The surface that the binder covers on this target, a putative Fis-like DNA-binding protein from Pseudomonadota, is mostly helical. It runs from the loop at the N-terminus along a band of aliphatic side chains, interspersed with tyrosines and charged residues. The binder is a 70-residue minibinder that meets this surface with its second and third helices. All structures and binding effects described here, however plausible, are computed predictions and not measurements.

Target sequence: MINENEIDRTVRRAIEKYFKDLDGETPCGIYDMVIRCVEKPLIETVLRYSGGNQTRAAELLGLNRNTLRKKMKAYRIK

Starting binder sequence: MSEFEEFFETLEELREQARKIGDDKRRLKALILVDTSVSVGRNLQEAGQLLRFRLVAPILIAIIRSVINQ

## Variant 1: A62I/S66Y

The predicted result of A62I/S66Y is an improvement on the starting design. Both mutations lie in helix 3 of the binder, facing the target's N-terminal end. A62 reaches only target T10, whereas isoleucine also meets I2, E6 and I7. S66 rests against target I2, and tyrosine extends that contact to N3 and I7. The larger side chains probably bury nonpolar surface that the small ones leave open, although their shares of the gain cannot be separated. Both are carried forward.

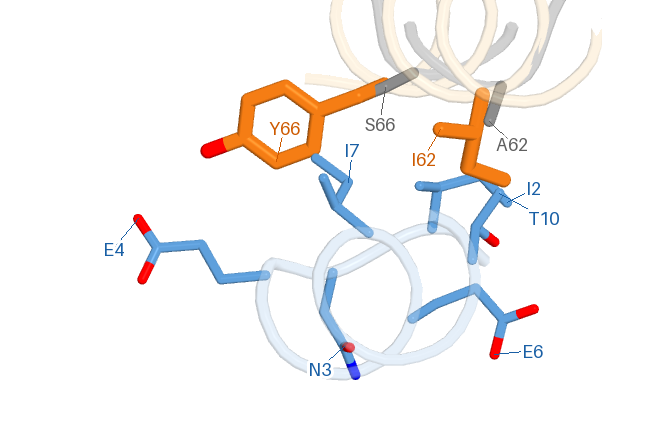
A62I and S66Y beside target I2, N3, E4, E6, I7 and T10, with old side chains in gray, new ones in orange and target residues in blue. The close-ups each come from a single predicted structure, whose polar contacts are dashed; the text goes by what most predictions agree on, which may be fewer bonds.

## Variant 2: K25S/L31Y

With K25S/L31Y adopted, the target is expected to be held more tightly. Both sites are in binder helix 2, where position 25 makes no lasting contact as either lysine or serine. L31 only grazes target Y49, while the new tyrosine settles against it. Pairing the aromatic rings is the likelier source of the gain, though a contribution from K25S cannot be excluded. This variant becomes the best design so far.

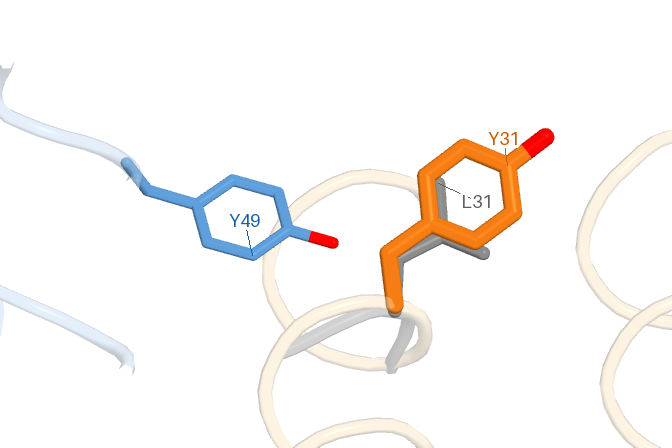
The binder's L31Y mutation beside target Y49.

## Variant 3: T36L/L44I

Between the best design so far and the T36L/L44I variant, the better predicted binder is the former, by a wide margin. In binder helix 2, T36 lies against target P41 and L42, while L44 has no steady partner. The variant cannot be placed on the target with confidence, so its contacts are unknown. Leucine may be too bulky for the threonine's place, but either mutation could be responsible.

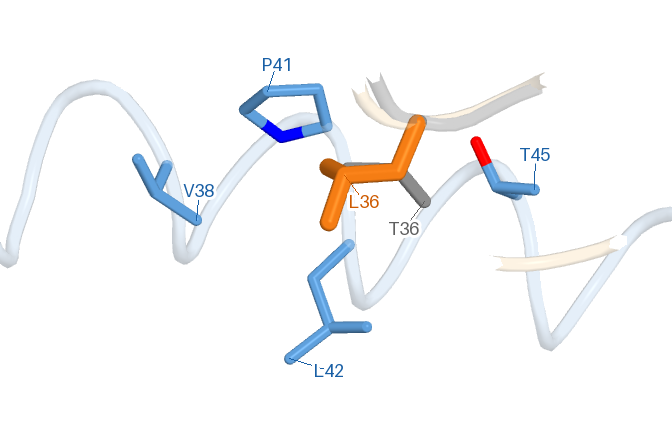
T36L with target V38, P41, L42 and T45.

## Variant 4: E3D

Modelled binding after E3D moves neither up nor down appreciably from the best design so far. The mutation shortens an acidic side chain in binder helix 1 and preserves its charge. Neither residue engages the target steadily, which fits the outcome, and E3 stays.

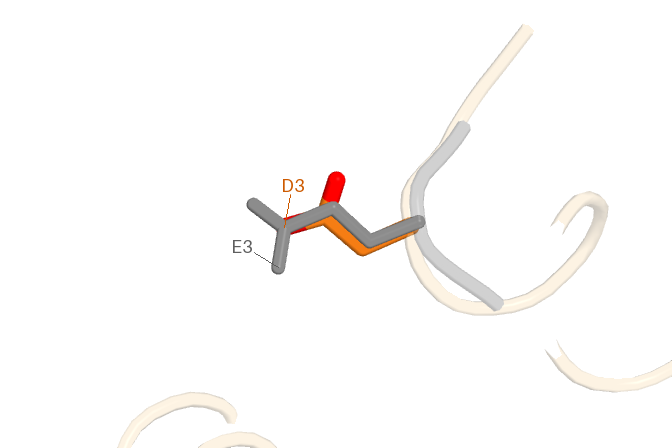
E3D on the binder, with no target residue near enough to be drawn.

## Variant 5: R65K/N69H

In prediction, R65K/N69H amounts to a neutral change. Near the end of binder helix 3, lysine lies against target I2 just as arginine does, presumably because both offer a long aliphatic stem. N69 brushes target M1 and I2, and histidine brushes only I2. A new contact elsewhere, between binder R52 and target C37, brings no evident benefit. Neither mutation is kept.

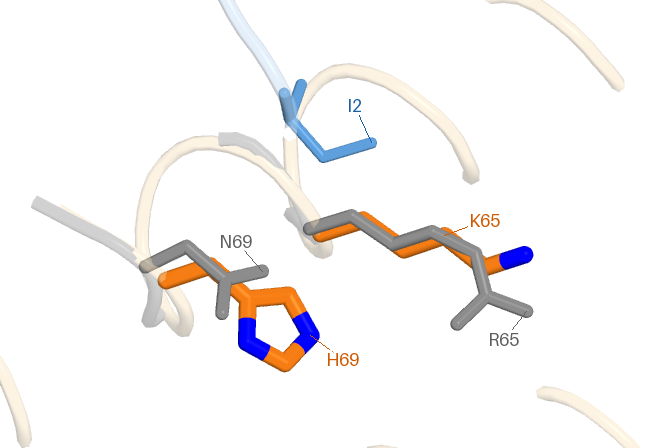
R65K and N69H beside target I2.

## Variant 6: Y66P

Should Y66P be adopted, the target is predicted to be held more weakly. Proline keeps the contact with target I2 but gives up those that tyrosine makes with N3 and I7. It also lacks the backbone amide hydrogen needed for helical hydrogen bonding, so fraying at the end of binder helix 3 may add to the loss of coverage. Y66 remains.

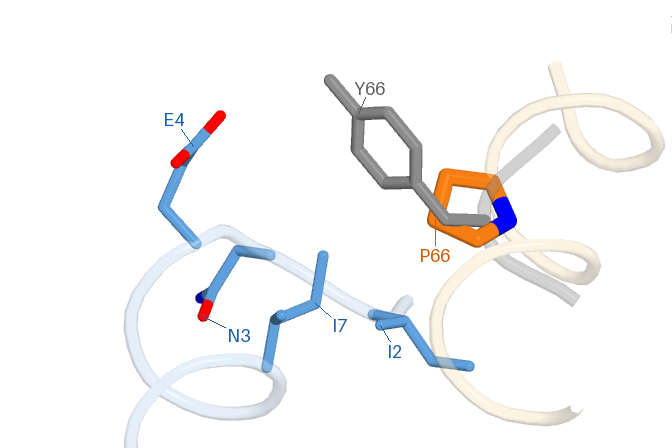
Y66P with target I2, N3, E4 and I7.

## Variant 7: D35E/L55M

Of the D35E/L55M variant and the best design so far, the latter is computed to bind better. D35, in binder helix 2, forms a salt bridge with target R48 and a hydrogen bond to Y49. Glutamate still leans on Y49 but loses both polar links, suggesting that an extra methylene misplaces the carboxylate.

In helix 3, methionine at 55 retains target A14 and Y18 and exchanges I15 for M33 and V34, while binder L60 gains contact with target V38. The lost polar links are a plausible cause of the decline, but the methionine may share in it.

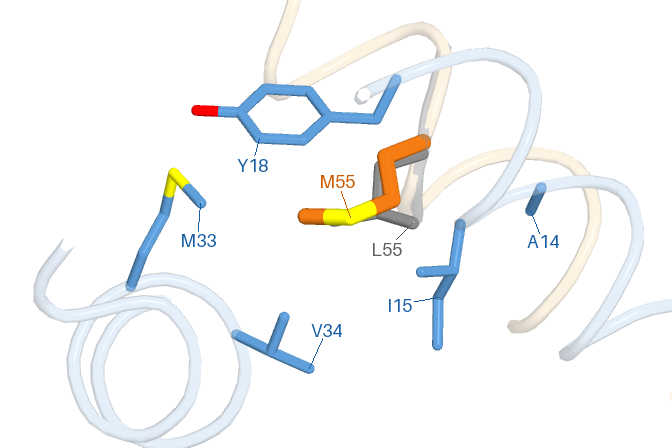
L55M among target A14, I15, Y18, M33 and V34.

## Variant 8: D35Y/L51M

Per the model, binding after D35Y/L51M falls far below that of the best design so far. Tyrosine at 35 loses the links to target R48 and Y49 and merely skims T45. Binder Y31 and I32 also part from target Y49, as though the bulky ring disturbs this whole stretch of helix 2. In helix 3, methionine at 51 keeps target Y18 and D21 and adds L22, while binder R52 and L60 pick up target C37 and V38, respectively. The contacts point to D35Y as the costlier mutation, though it is not tested alone.

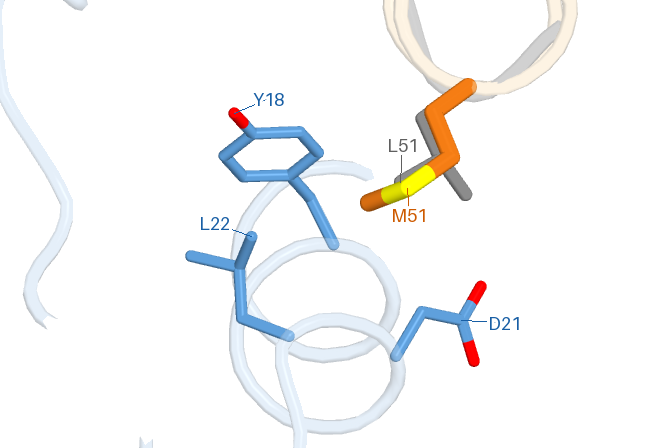
L51M with target Y18, D21 and L22.

## Variant 9: R52Y/R54T

For R52Y/R54T, the prediction is a setback. Tyrosine at 52 meets target M33, as arginine does, and finds no further partner. R54 lightly touches target D21, and threonine makes only glancing contact with K17 and D21. Removing these arginines from binder helix 3 might weaken attraction to acidic target residues, but the contacts change too little to explain the result.

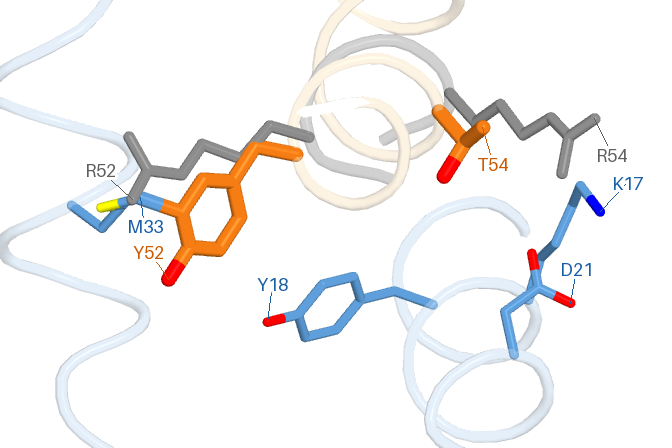
R52Y and R54T with target K17, Y18, D21 and M33.

## Variant 10: S39T/Y66L

Adopting S39T/Y66L is expected to loosen the hold on the target. In binder helix 2, the added methyl group of threonine firms up a marginal contact with target P41. In helix 3, leucine at 66 preserves the contacts with target I2 and I7 but loses N3. Proline loses N3 too, which suggests that the tyrosine's reach matters, although S39T may carry its own cost.

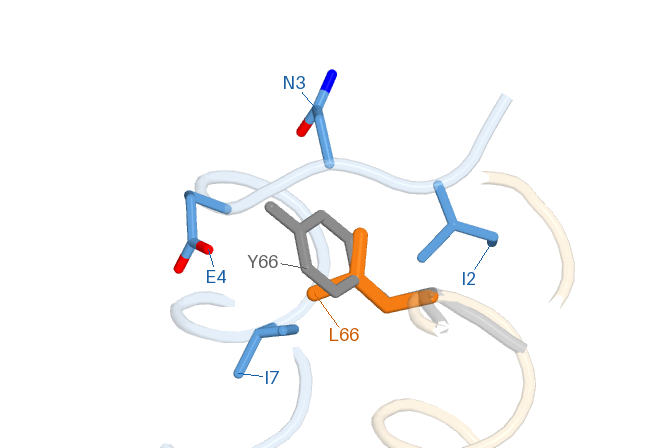
Y66L beside target I2, N3, E4 and I7.

## Variant 11: L60R

Set against the L60R variant, the best design so far is much the better predicted binder. L60, in binder helix 3, just reaches target V38, and arginine makes fuller contact with it. Valine, however, offers nothing to compensate a charge drawn out of water. The likely penalty is a partly buried guanidinium group, perhaps with poorer packing inside the binder.

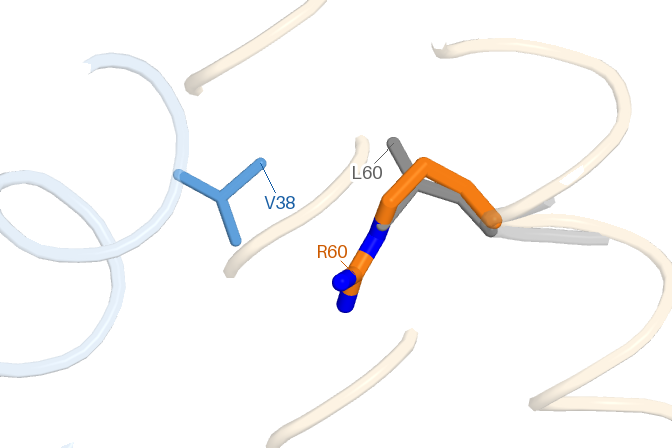
L60R next to target V38.

## Variant 12: V40A/I62Y

Computed binding after V40A/I62Y moves sharply downward from the best design so far. V40, in binder helix 2, covers target V38 and P41, while I62, in helix 3, fits among target I2, E6, I7 and T10. No reliable arrangement of the complex emerges for the variant. Alanine may leave a gap, or the rigid tyrosine ring may overfill its site, and the two possibilities cannot be told apart.

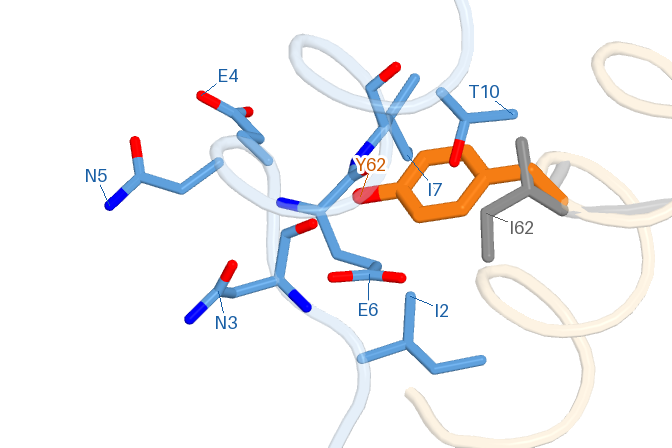
I62Y, with the variant laid onto the earlier design's pose, beside target I2, N3, E4, N5, E6, I7 and T10.

## Variant 13: R52L

The computed verdict on R52L is an improvement. Arginine at this helix 3 position lies against target M33, whereas leucine engages M33, V34 and C37 together. This nonpolar, sulfur-rich patch probably suits a compact hydrocarbon side chain, which can cover it without burying a charge. The gain comes despite binder V40 losing its contact with target V38. R52L is carried forward into the best design so far.

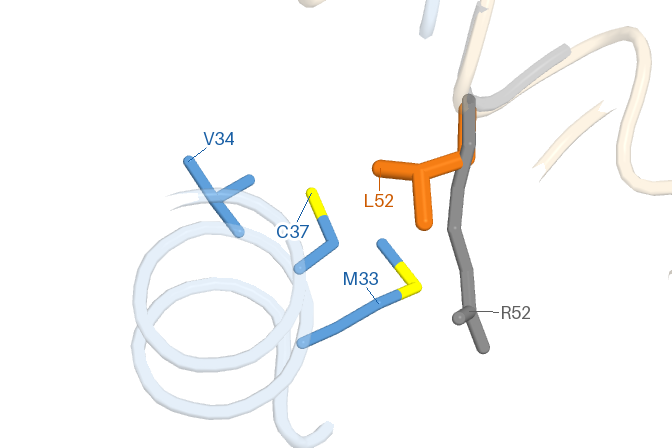
R52L with target M33, V34 and C37.

## Variant 14: L55E

Should L55E be adopted, the modelled hold on the target becomes far weaker. L55 projects from binder helix 3 onto target A14, I15 and Y18. With glutamate there, the binder's position on the target is too uncertain for contacts to be assigned. The probable difficulty is a carboxylate forced against a hydrophobic patch, where it would shed water for little return.

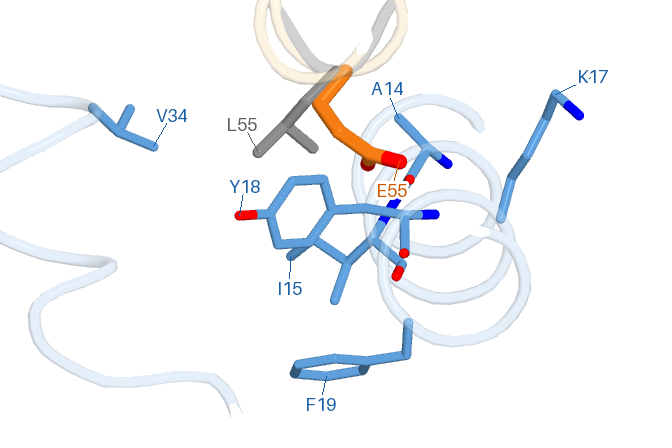
L55E, with the variant superimposed on the earlier design's pose, among target A14, I15, K17, Y18, F19 and V34.

## Variant 15: L28D/Y66I

Between the best design so far and the L28D/Y66I variant, the prediction strongly favors the former. L28, in binder helix 2, rests on target Y49, whereas the short, charged aspartate finds no steady partner. Isoleucine at 66, like leucine, keeps target I2 and I7 but not N3. Elsewhere, binder I59 loses target A14, and binder R54 comes close to the like charge of target K17. The damage may therefore be spread across the interface, and it cannot be assigned to one mutation.

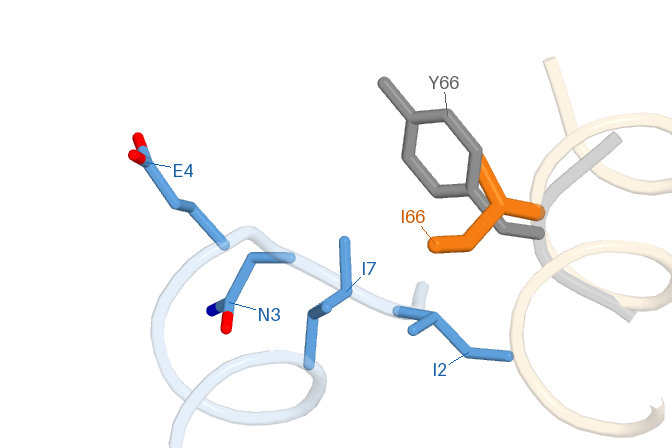
Y66I with target I2, N3, E4 and I7.

## Variant 16: T36I

Relative to the best design so far, predicted binding after T36I moves downward. Isoleucine keeps the threonine's contacts with target P41 and L42 and adds T45. Along helix 2, binder S39 closes on target P41, but binder I32 loses target V46. The larger side chain may shift how the helix sits, a reading consistent with T36L/L44I, although loss of the hydroxyl could also matter.

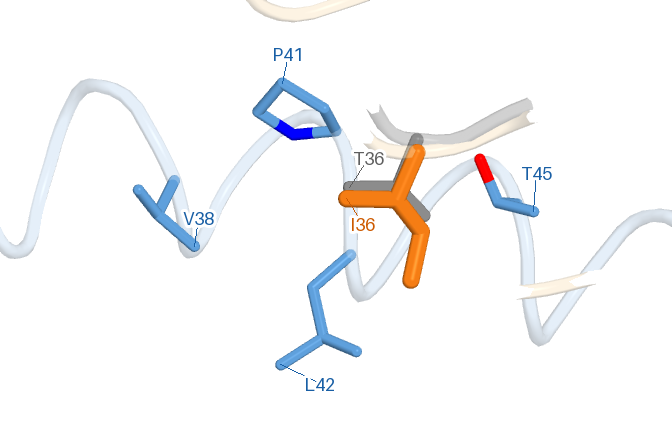
T36I beside target V38, P41, L42 and T45.

## Variant 17: V56P

The predicted outcome of V56P is a large setback. Binder V56 makes faint contact with target V34 and C37, and proline makes similarly faint contact with C37 and V38. Around it the interface rearranges: binder L52 loses target C37, while binder V40, L44 and L55 gain target V38, C37 and V34, respectively. A proline within helix 3 probably distorts the backbone that positions these neighboring side chains.

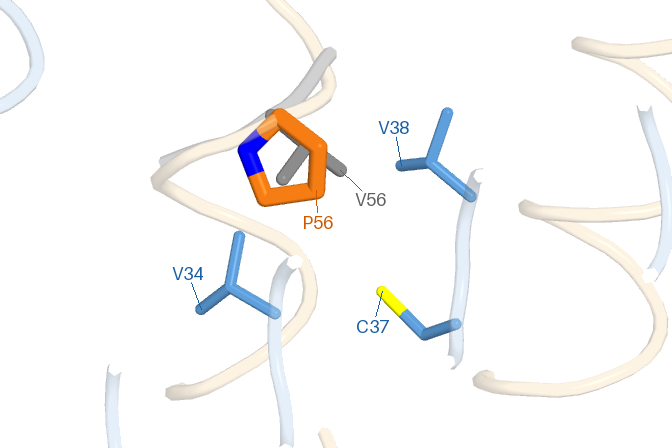
V56P with target V34, C37 and V38.

## The resulting design

The best design overall is variant 13, which carries K25S/L31Y/R52L/A62I/S66Y. It is predicted to bind far better than the starting design, and its interface is modelled with confidence.

Final binder sequence: MSEFEEFFETLEELREQARKIGDDSRRLKAYILVDTSVSVGRNLQEAGQLLLFRLVAPILIIIIRYVINQ

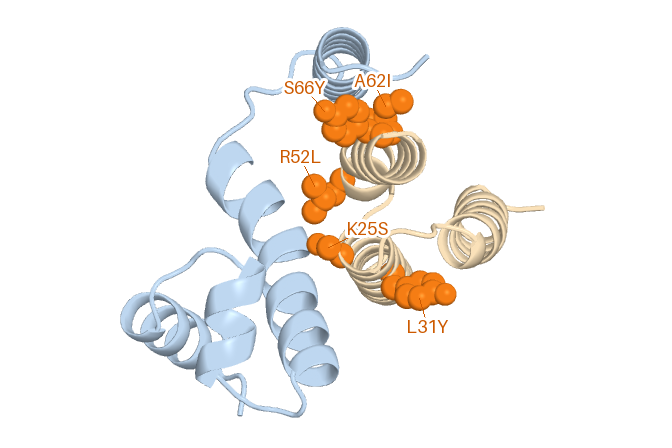
The whole final complex, with the target in pale blue, the binder in pale orange and the side chains that differ from the start as orange spheres.

## What the target wants from a binder

Along binder helix 3, the predictions favor a continuous nonpolar face. L51, L55 and I59 cover the target helix from V11 to D21, and L52 covers target M33, V34 and C37. At the target's N-terminal end, the favored pairing is a branched aliphatic residue at binder position 62 with tyrosine at 66, while position 65 appears to accept lysine as well as arginine.

On helix 2, they favor surrounding target Y49 with the binder's hydrophobic and aromatic L28, Y31 and I32, together with a short acidic side chain at 35. D35 keeps its hydrogen bond to target Y49 in the final model, although the earlier salt bridge to target R48 is not seen there. Beside target P41, the modestly sized T36 and V40 remain the preferred binder residues.

The predictions argue against charge at binder positions 55 and 60, proline at 56 or 66, and a larger hydrophobic side chain at 36. Less directly, since the evidence comes from paired mutations, they also discourage replacing D35 or placing an acid at 28. Added contact appears to help only when the side chain suits the local chemistry and leaves the rest of its helix well seated.